The target is Csm2, a CRISPR type III A-associated protein from candidate-phyla bacteria.

Target sequence: MITKIGFNAVEVQNAAAEYEKVELPKEYRELMDGISRIMSPFVDMSDMAIRGFIFRAIIEWQKRKNKKVAIVLDLSPQERQQMMKQGLDILQEMLAKILKTPSDKQKLQKAVDMAYSAYLHKLMPKKS

Starting nanobody, numbered sequentially along the chain: QVQLVESGGGLVQAGGSLRLSCAVSGRTFSVESMGWFRQAPGKEREFVAGIIKSFDVYYVADSAKGRFTISRDNAKNSVYLQMDSLKPEDTALYYCAASDRMLFSGRYDPDKYDYWGQGTQVTVSS

Modelled complex:
């Protein structure tokens, strides 16, 4: 049995609660669902929490591109690919900061790399 | 509950400026989205500008872009609409609205907002 990567429980709960308040267009929700499904076997947190951290990473990526008010949802295909590449790097750093076991950083990197690989091959979850 | 009180409306000549304020009271910790809407006589309410609090995400409608700026003061639980280069067509009753949700796609839809102020009149003379 593969042991899931553990994280700070308060931070996990906060990310889930935050995402429950988020209203996004269907295509972005489907993207987050897809990444969440790939990462779920590796991380000890709910799908809602995984999506919460992905959302935080997307917002942080957007802030790095434009420090002013921005509309995350008007991305070109090229910008969306850049968002996914750089956003998943940001996700890795955010989750690494809240690991229960710091040596799990390598396992976390593998999970994030798998999510990016799935995105590149357009294996985004259309599957239940 | 959440209460919203607008202020700062008035009469101003075209080309002038006004700053609207919206003070938020009550269960302010739950509010995630705030928006300014306006309604001219005989017209439907129209989104002007909005903010998503938790991430400092700001929006301005195309009709107001470059002329209006939205900002907030967390310490005072207040949101401001700075209106510059005012035109007679900006004449309307301006409402502050709020939601407990982070309204990215729904920010233009008045039905997505749970709390509303009474409105403050802005009149721009030619």
């Amino acid at each position: 049995m593969i042991t899931k990567i553990g994280f700070n429980a308060v931070e996990v709960q906060n990310a889930a609660a935050e995402y429950e308040k988020v209203e996004l267009p269907k295509e972005y929700r489907e993207l987050m669902d897809g990444i969440s499904r790939i990462m779920s076997p590796f991380v000890d947190m709910s799908d809602m929490a995984i999506r919460g951290f992905i959302f935080r990473a997307i917002i942080e990526w957007q802030k790095r591109k434009n420090k002013k008010v921005a509309i995350v949802l008007d991305l070109s295909p090229q910008e969306r690919q850049q968002m996914m590449k750089q956003g998943l790097d940001i996700l890795q750093e955010m989750l690494a900061k809240i690991l229960k076991t710091p040596s799990d950083k390598q396992k976390l990197q593998k999970a994030v790399d798998m999510a990016y690989s799935a995105y590149l091959h357009k294996l985004m979850p259309k599957k239940s | 509950q959440v209460q919203l009180v607008e202020s700062g409306g008035g009469l101003v000549q075209a080309g002038g400026s006004l700053r609207l304020s919206c003070a938020v009271s009550g269960r302010t910790f739950s509010v995630e989205s705030m928006g300014w809407f306006r309604q001219a006589p005989g017209k439907e309410r129209e989104f002007v500008a909005g903010i998503i609090k938790s991430f400092d995400v700001y929006y301005v409608a195309d009709s107001a872009k470059g002329r209006f700026t939205i900002s907030r003061d967390n310490a005072k639980n207040s949101v401001y609409l700075q209106m510059d280069s005012l035109k007679p067509e900006d004449t309307a009753l301006y409402y502050c609205a709020a939601s407990d949700r982070m309204l990215f796609s729904g920010r233009y839809d008045p039905d997505k907002y749970d709390y509303w102020g009474q409105g403050t009149q802005v009149t721009v003379s030619s």

Every structure and change in binding described here is predicted, and none is measured.

The first candidate combines four nanobody mutations: S30G in CDR1, Y58N in CDR2, and L103N and G106D in CDR3. Our model estimates that they diminish binding. Neither this candidate nor the starting sequence has a reliable placement on the target, so contacts cannot explain the difference. The starting sequence remains the working design.

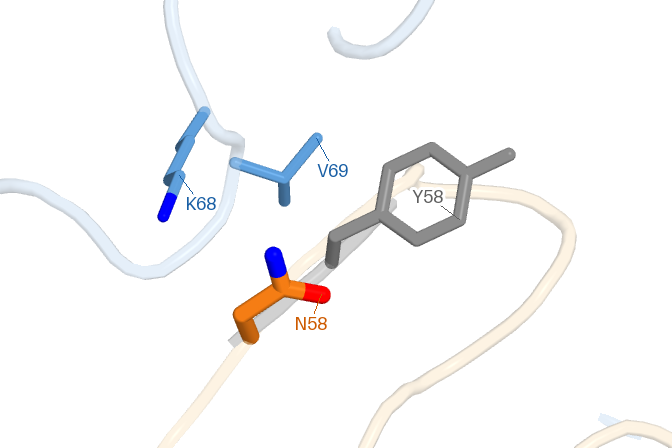
Y58N near target Lys68 and Val69, with the old side chain in gray, the new one in orange and target residues in blue. Each close-up shows one of several predicted models, with close polar atoms joined by dashes; the text goes by what most predictions agree on, which may be fewer bonds.

F55Y, in CDR2, is evaluated next, and the predicted effect is favorable. With Phe55 the nanobody has no well-defined position on the target, but with Tyr55 it does. The tyrosine lies against target Glu18, Phe55 and Ile59, all in helices, and hydrogen-bonds to Glu18. The added hydroxyl probably lets one side chain satisfy both a hydrophobic patch and the acid beside it. F55Y enters the working design.

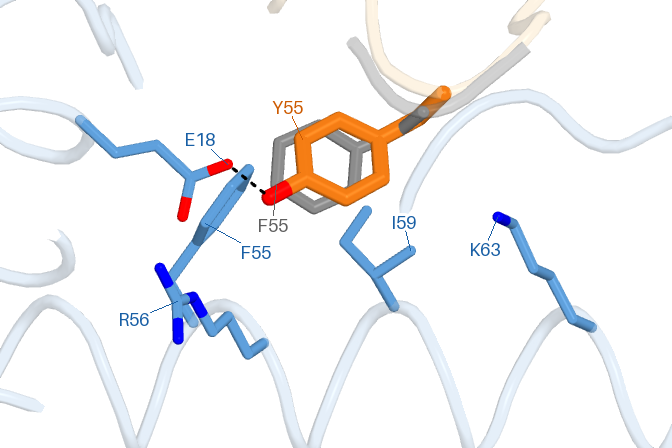
F55Y with target Glu18, Phe55, Arg56, Ile59 and Lys63.

In this binder, Y55L is expected to reduce binding. The complex becomes too uncertain to assign contacts. Leucine is hydrophobic, but it has neither a flat ring for target Phe55 and Ile59 nor a hydroxyl for Glu18, which may explain the loss.

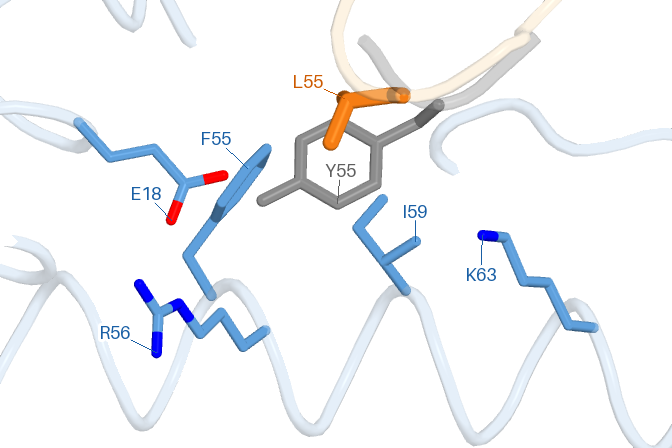
Y55L with target Glu18, Phe55, Arg56, Ile59 and Lys63.

For S105N, in CDR3, the computed binding outlook is negative. Binder Ser105 makes a main-chain hydrogen bond with the backbone of target Glu23 and rests against Leu24 and Pro25 in the same loop. With asparagine, no dependable arrangement emerges. A larger polar group may fit poorly where two backbones run so close together.

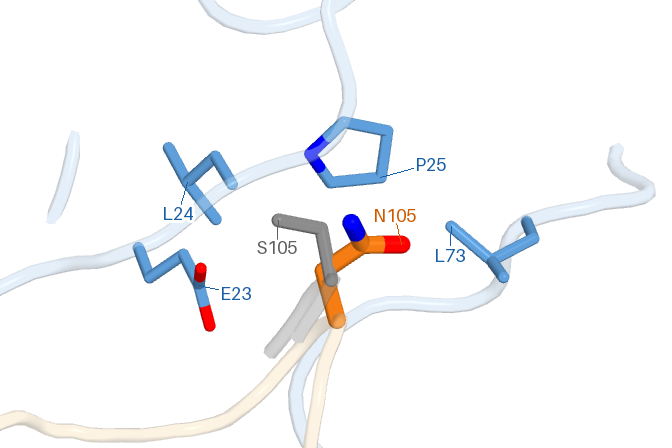
S105N with target Glu23, Leu24, Pro25 and Leu73.

The bottom line on Y55I is poorer predicted binding. The tyrosine's hold on target Glu18, Phe55 and Ile59 gives way to an uncertain placement. Isoleucine, like leucine, lacks both ring and hydroxyl, which suggests that hydrophobicity alone is not enough here.

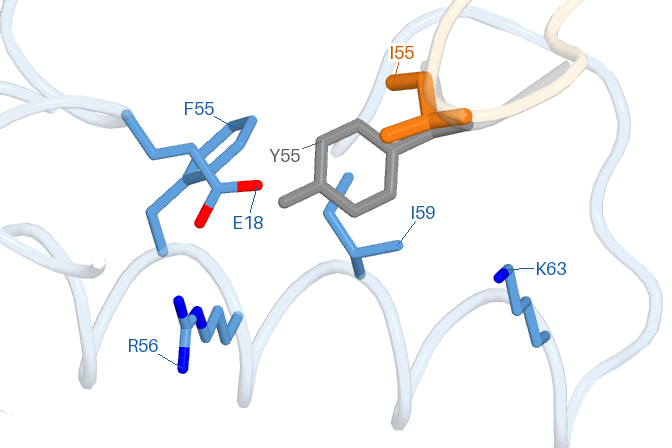
Y55I with target Glu18, Phe55, Arg56, Ile59 and Lys63.

Our model estimates that Y55W greatly diminishes binding. Again the complex is unresolved. Tryptophan is aromatic and can donate a hydrogen bond, but it is broader than tyrosine and its donor points elsewhere. It may be unable to reach target Glu18 while fitting against Phe55 and Ile59. The working design keeps Tyr55.

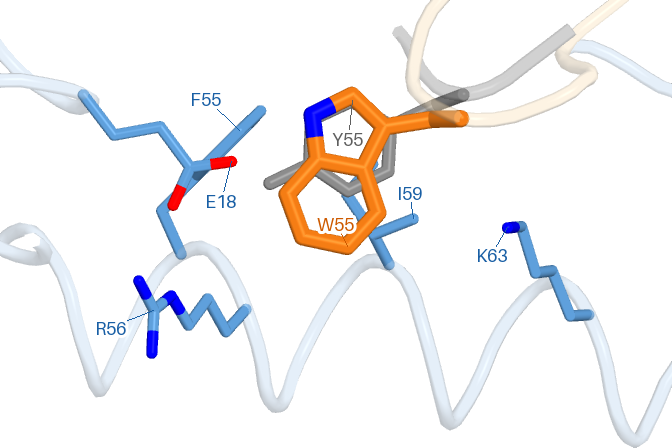
Y55W with target Glu18, Phe55, Arg56, Ile59 and Lys63.

When L103V is evaluated in CDR3, the prediction is strongly unfavorable. Binder Leu103 only grazes target Glu23, yet with valine the nanobody has no convincing placement. So light a contact does not explain so large an effect. Valine is shorter and branches next to the backbone, so it might alter the shape of the loop.

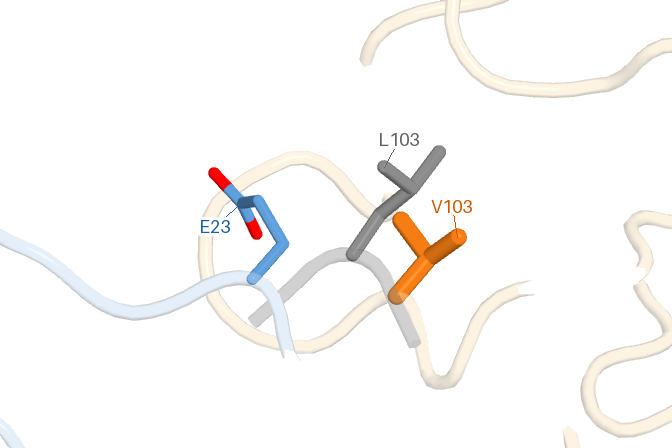
L103V with target Glu23.

Together, Y55D and V57Q in CDR2 and S105N and R107S in CDR3 are expected to reduce binding sharply. They replace the well-engaged Tyr55 and Ser105, along with Val57, which brushes target Val69 and Ile71, and Arg107, which brushes Leu73. No new contacts can be trusted. An aspartate near target Glu18 could be repelled, and S105N is already unfavorable alone, but the loss cannot be divided among the four.

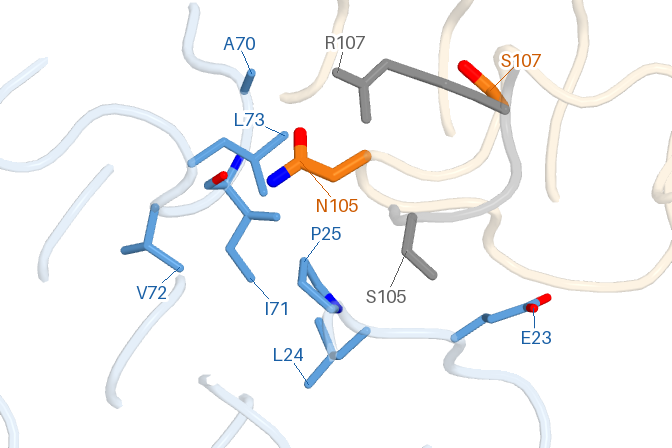
S105N and R107S laid onto the working design's pose, with target Glu23 to Pro25 and Ala70 to Leu73.

The predicted outlook for V57W is negative. Binder Val57 sits at the edge of target Val69 and Ile71, whereas the tryptophan candidate cannot be placed with confidence. A light contact does not guarantee spare room, and the indole may simply be too bulky.

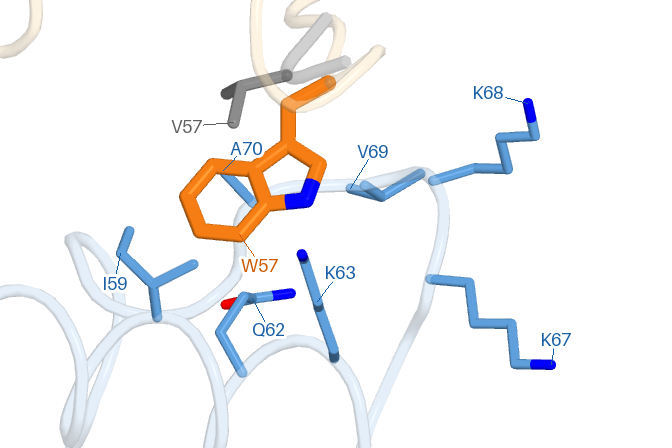
V57W with target Ile59, Gln62, Lys63 and Lys67 to Ala70.

For L103F, the bottom line is much improved predicted binding. Where leucine only skims target Glu23, phenylalanine lies firmly against it, perhaps covering the nonpolar stem of the glutamate. The interface also shifts elsewhere. Binder Val57 settles onto Val69 and Arg101 onto Glu23, while binder Glu32 loses its packing with Lys21 and Met102 with target Phe55. The gain may therefore reflect a reseating of the loops as well as the ring itself. L103F joins the working design.

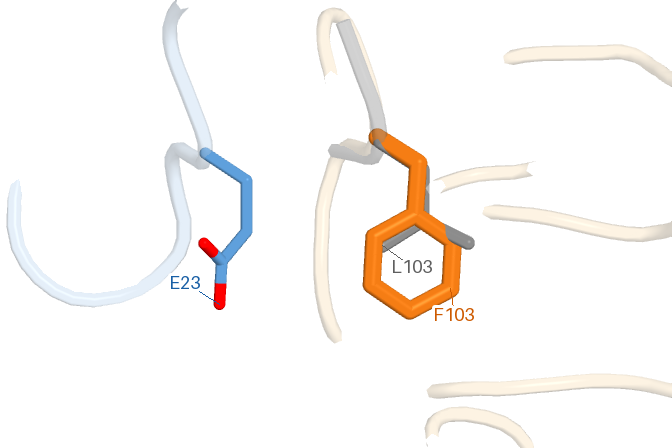
L103F with target Glu23.

Our model estimates that R101L, M102Y, F103L and D111S, all in CDR3, together diminish binding greatly. In the working design, Arg101 forms a salt bridge with target Glu23, hydrogen-bonds to the backbone of Glu20 and leans on Lys21. Met102 pairs its backbone with Lys21 and Glu23 and touches Val22. Phe103 covers Glu23, while Asp111 has no consistent partner. The candidate has no reliable bound arrangement. Losing the arginine's charge is a plausible cause, though no single mutation can be blamed.

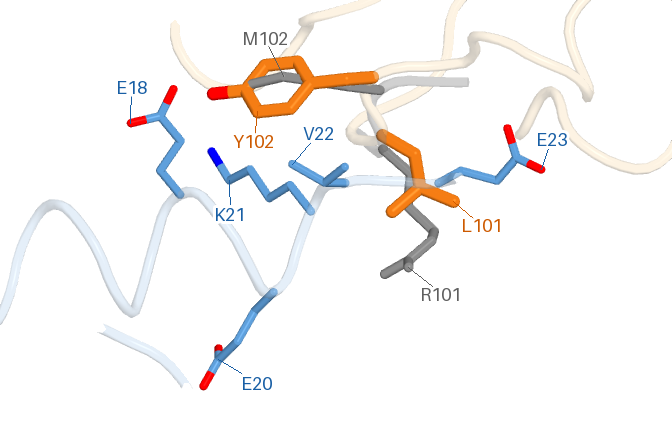
M102Y and R101L with target Glu18, Glu20, Lys21, Val22 and Glu23.

K53L, S54K and Y58E in CDR2 are evaluated along with F103L in CDR3, and the computed call is favorable. None of the three original CDR2 residues holds a lasting contact with the target. Now binder Lys54 forms a salt bridge with target Glu18, and binder Glu58 forms one with Lys68. Leu53 stays uninvolved. The restored Leu103 now rests properly against Glu23, and binder Glu32 regains its packing with Lys21.

Matching charges on either side of Tyr55 is an appealing explanation, but these mutations are only tested together. The result does show that a favorable design need not have a ring at position 103. All four pass into the working design.

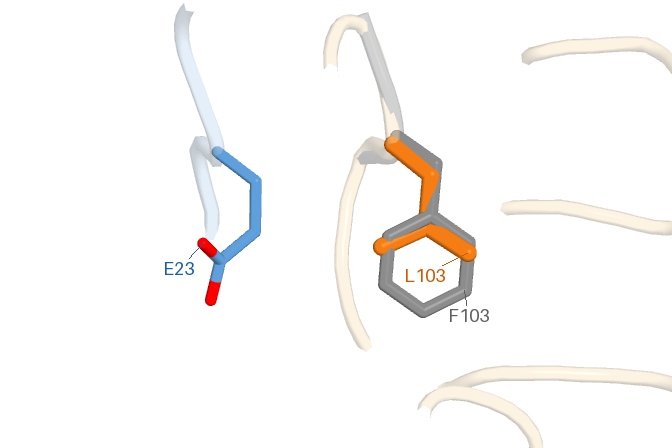
F103L with target Glu23.

In this binder, E32W in CDR1 is predicted to reduce binding. Glu32 both lies against target Lys21 and forms a salt bridge with it, and tryptophan keeps only the packing. Binder Asp100 takes up a salt bridge with Lys21 and Met102 reaches target Phe55, but Ser105 slips off Leu24. The new contacts apparently do not make up for those lost.

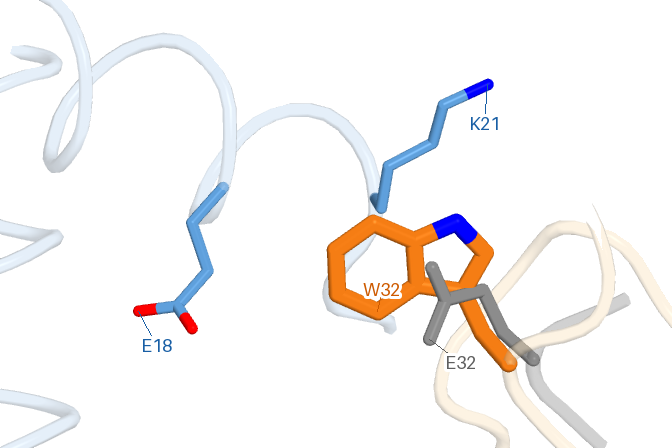
E32W with target Glu18 and Lys21.

The computed binding outlook for Y108S, in CDR3, is neutral. Neither tyrosine nor serine engages the target consistently, which probably explains why removing a large ring matters so little. The working design retains Tyr108.

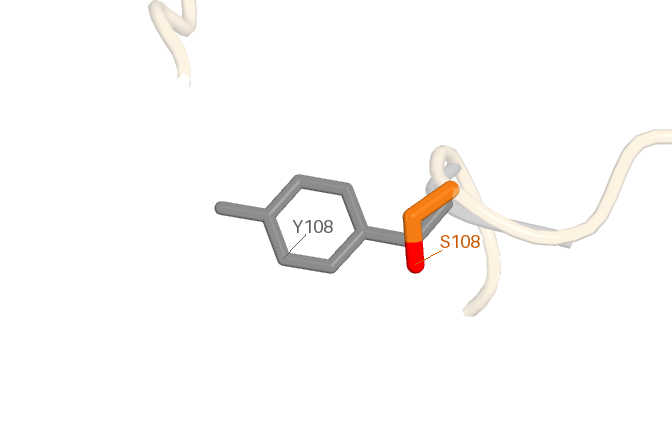
Y108S, with no target residue close enough to be drawn.

The bottom line on S105F is far poorer predicted binding. Like serine, phenylalanine touches target Leu24 and Pro25 and hydrogen-bonds to Glu23 through its backbone, and it adds packing on Glu23. Binder Lys54 gains packing on Glu18, and the Tyr55 backbone bonds to target Lys63. However, binder Arg101 loses its salt bridge with Glu23 and its packing on both Lys21 and Glu23. The ring seems to gain local contact at the expense of a more valuable interaction. Taken with S105N, this suggests that position 105 needs to stay small.

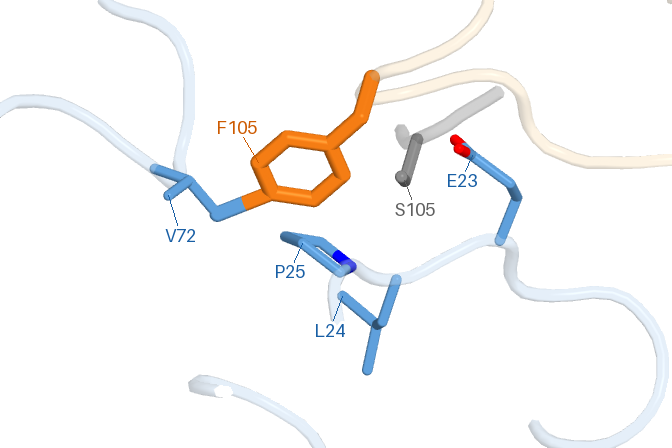
S105F with target Glu23, Leu24, Pro25 and Val72.

Our model estimates that V57Y in CDR2, combined with F104W, S105V and K112R in CDR3, greatly diminishes binding. Binder Phe104 normally nestles among target Val22, Leu24, Phe55, Ile59 and Ile71 while its backbone bonds to that of Glu23. Val57 touches Val69, Ser105 follows the target loop, and Lys112 forms a salt bridge with Glu23. After the mutations, the placement is uncertain. Each replacement is larger than the original, so crowding is plausible, but the individual effects are unknown.

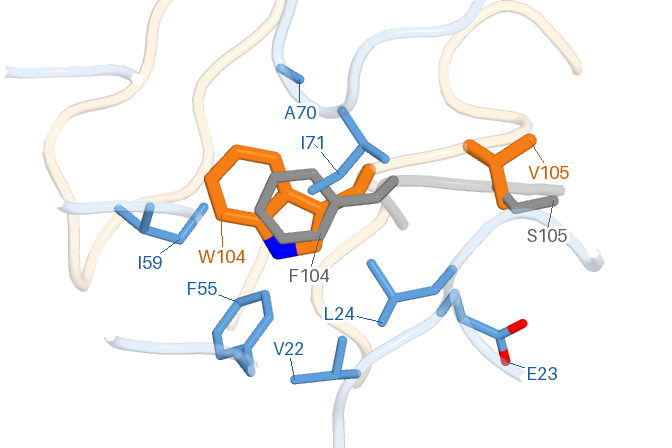
F104W and S105V with target Val22, Glu23, Leu24, Phe55, Ile59, Ala70 and Ile71.

M102Y is evaluated on its own, and the predicted effect is unfavorable. Tyrosine preserves the methionine's backbone hydrogen bonds with target Lys21 and Glu23 and its contact with Val22, but it leans on Lys21 instead of Glu18. Binder Tyr55 also loses contact with Ile59, and Phe104 with Val22. The rigid ring may displace these neighbors where flexible methionine accommodates them, so Met102 stays.

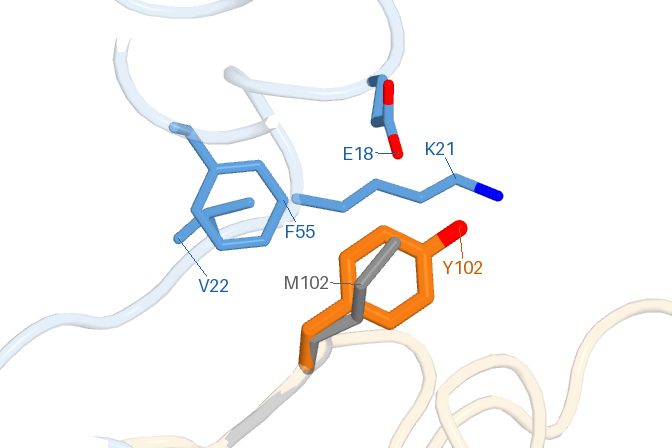
M102Y with target Glu18, Lys21, Val22 and Phe55.

The best design overall differs from the start by K53L, S54K, F55Y and Y58E, all in CDR2, with position 103 back at leucine. It is predicted to bind far better than the starting nanobody, although confidence in its interface is only moderate.

Final sequence: QVQLVESGGGLVQAGGSLRLSCAVSGRTFSVESMGWFRQAPGKEREFVAGIILKYDVEYVADSAKGRFTISRDNAKNSVYLQMDSLKPEDTALYYCAASDRMLFSGRYDPDKYDYWGQGTQVTVSS

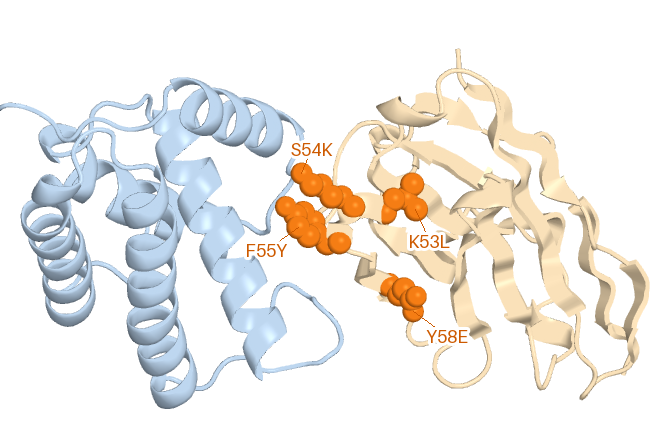
The final complex, with the target in pale blue, the binder in pale orange and side chains that differ from the start as orange spheres.

For this target, the predictions favor two aromatic anchors. Binder Tyr55 covers target Phe55 and Ile59 while hydrogen-bonding to Glu18, and phenylalanine, leucine, isoleucine and tryptophan all fare worse there. Binder Phe104 occupies the hydrophobic patch formed by target Val22, Leu24, Phe55, Ile59 and Ile71, though it is never varied alone.

They also favor a CDR3 whose backbone pairs with the target loop at Lys21 and Glu23, through binder positions 102, 104 and 105. That stretch does best with flexible methionine at 102, leucine or phenylalanine rather than valine at 103, and small serine at 105.

Around this core, the favored design matches the target's charges. Binder Arg101 and Lys112 meet Glu23, Lys54 meets Glu18, Glu32 meets Lys21, and Glu58 meets Lys68. Position 108 tolerates a much smaller residue, while a compact valine suits position 57. The predictions argue against bulky rings at binder positions 32, 57, 102 and 105, especially where extra packing costs a salt bridge or disturbs an anchor.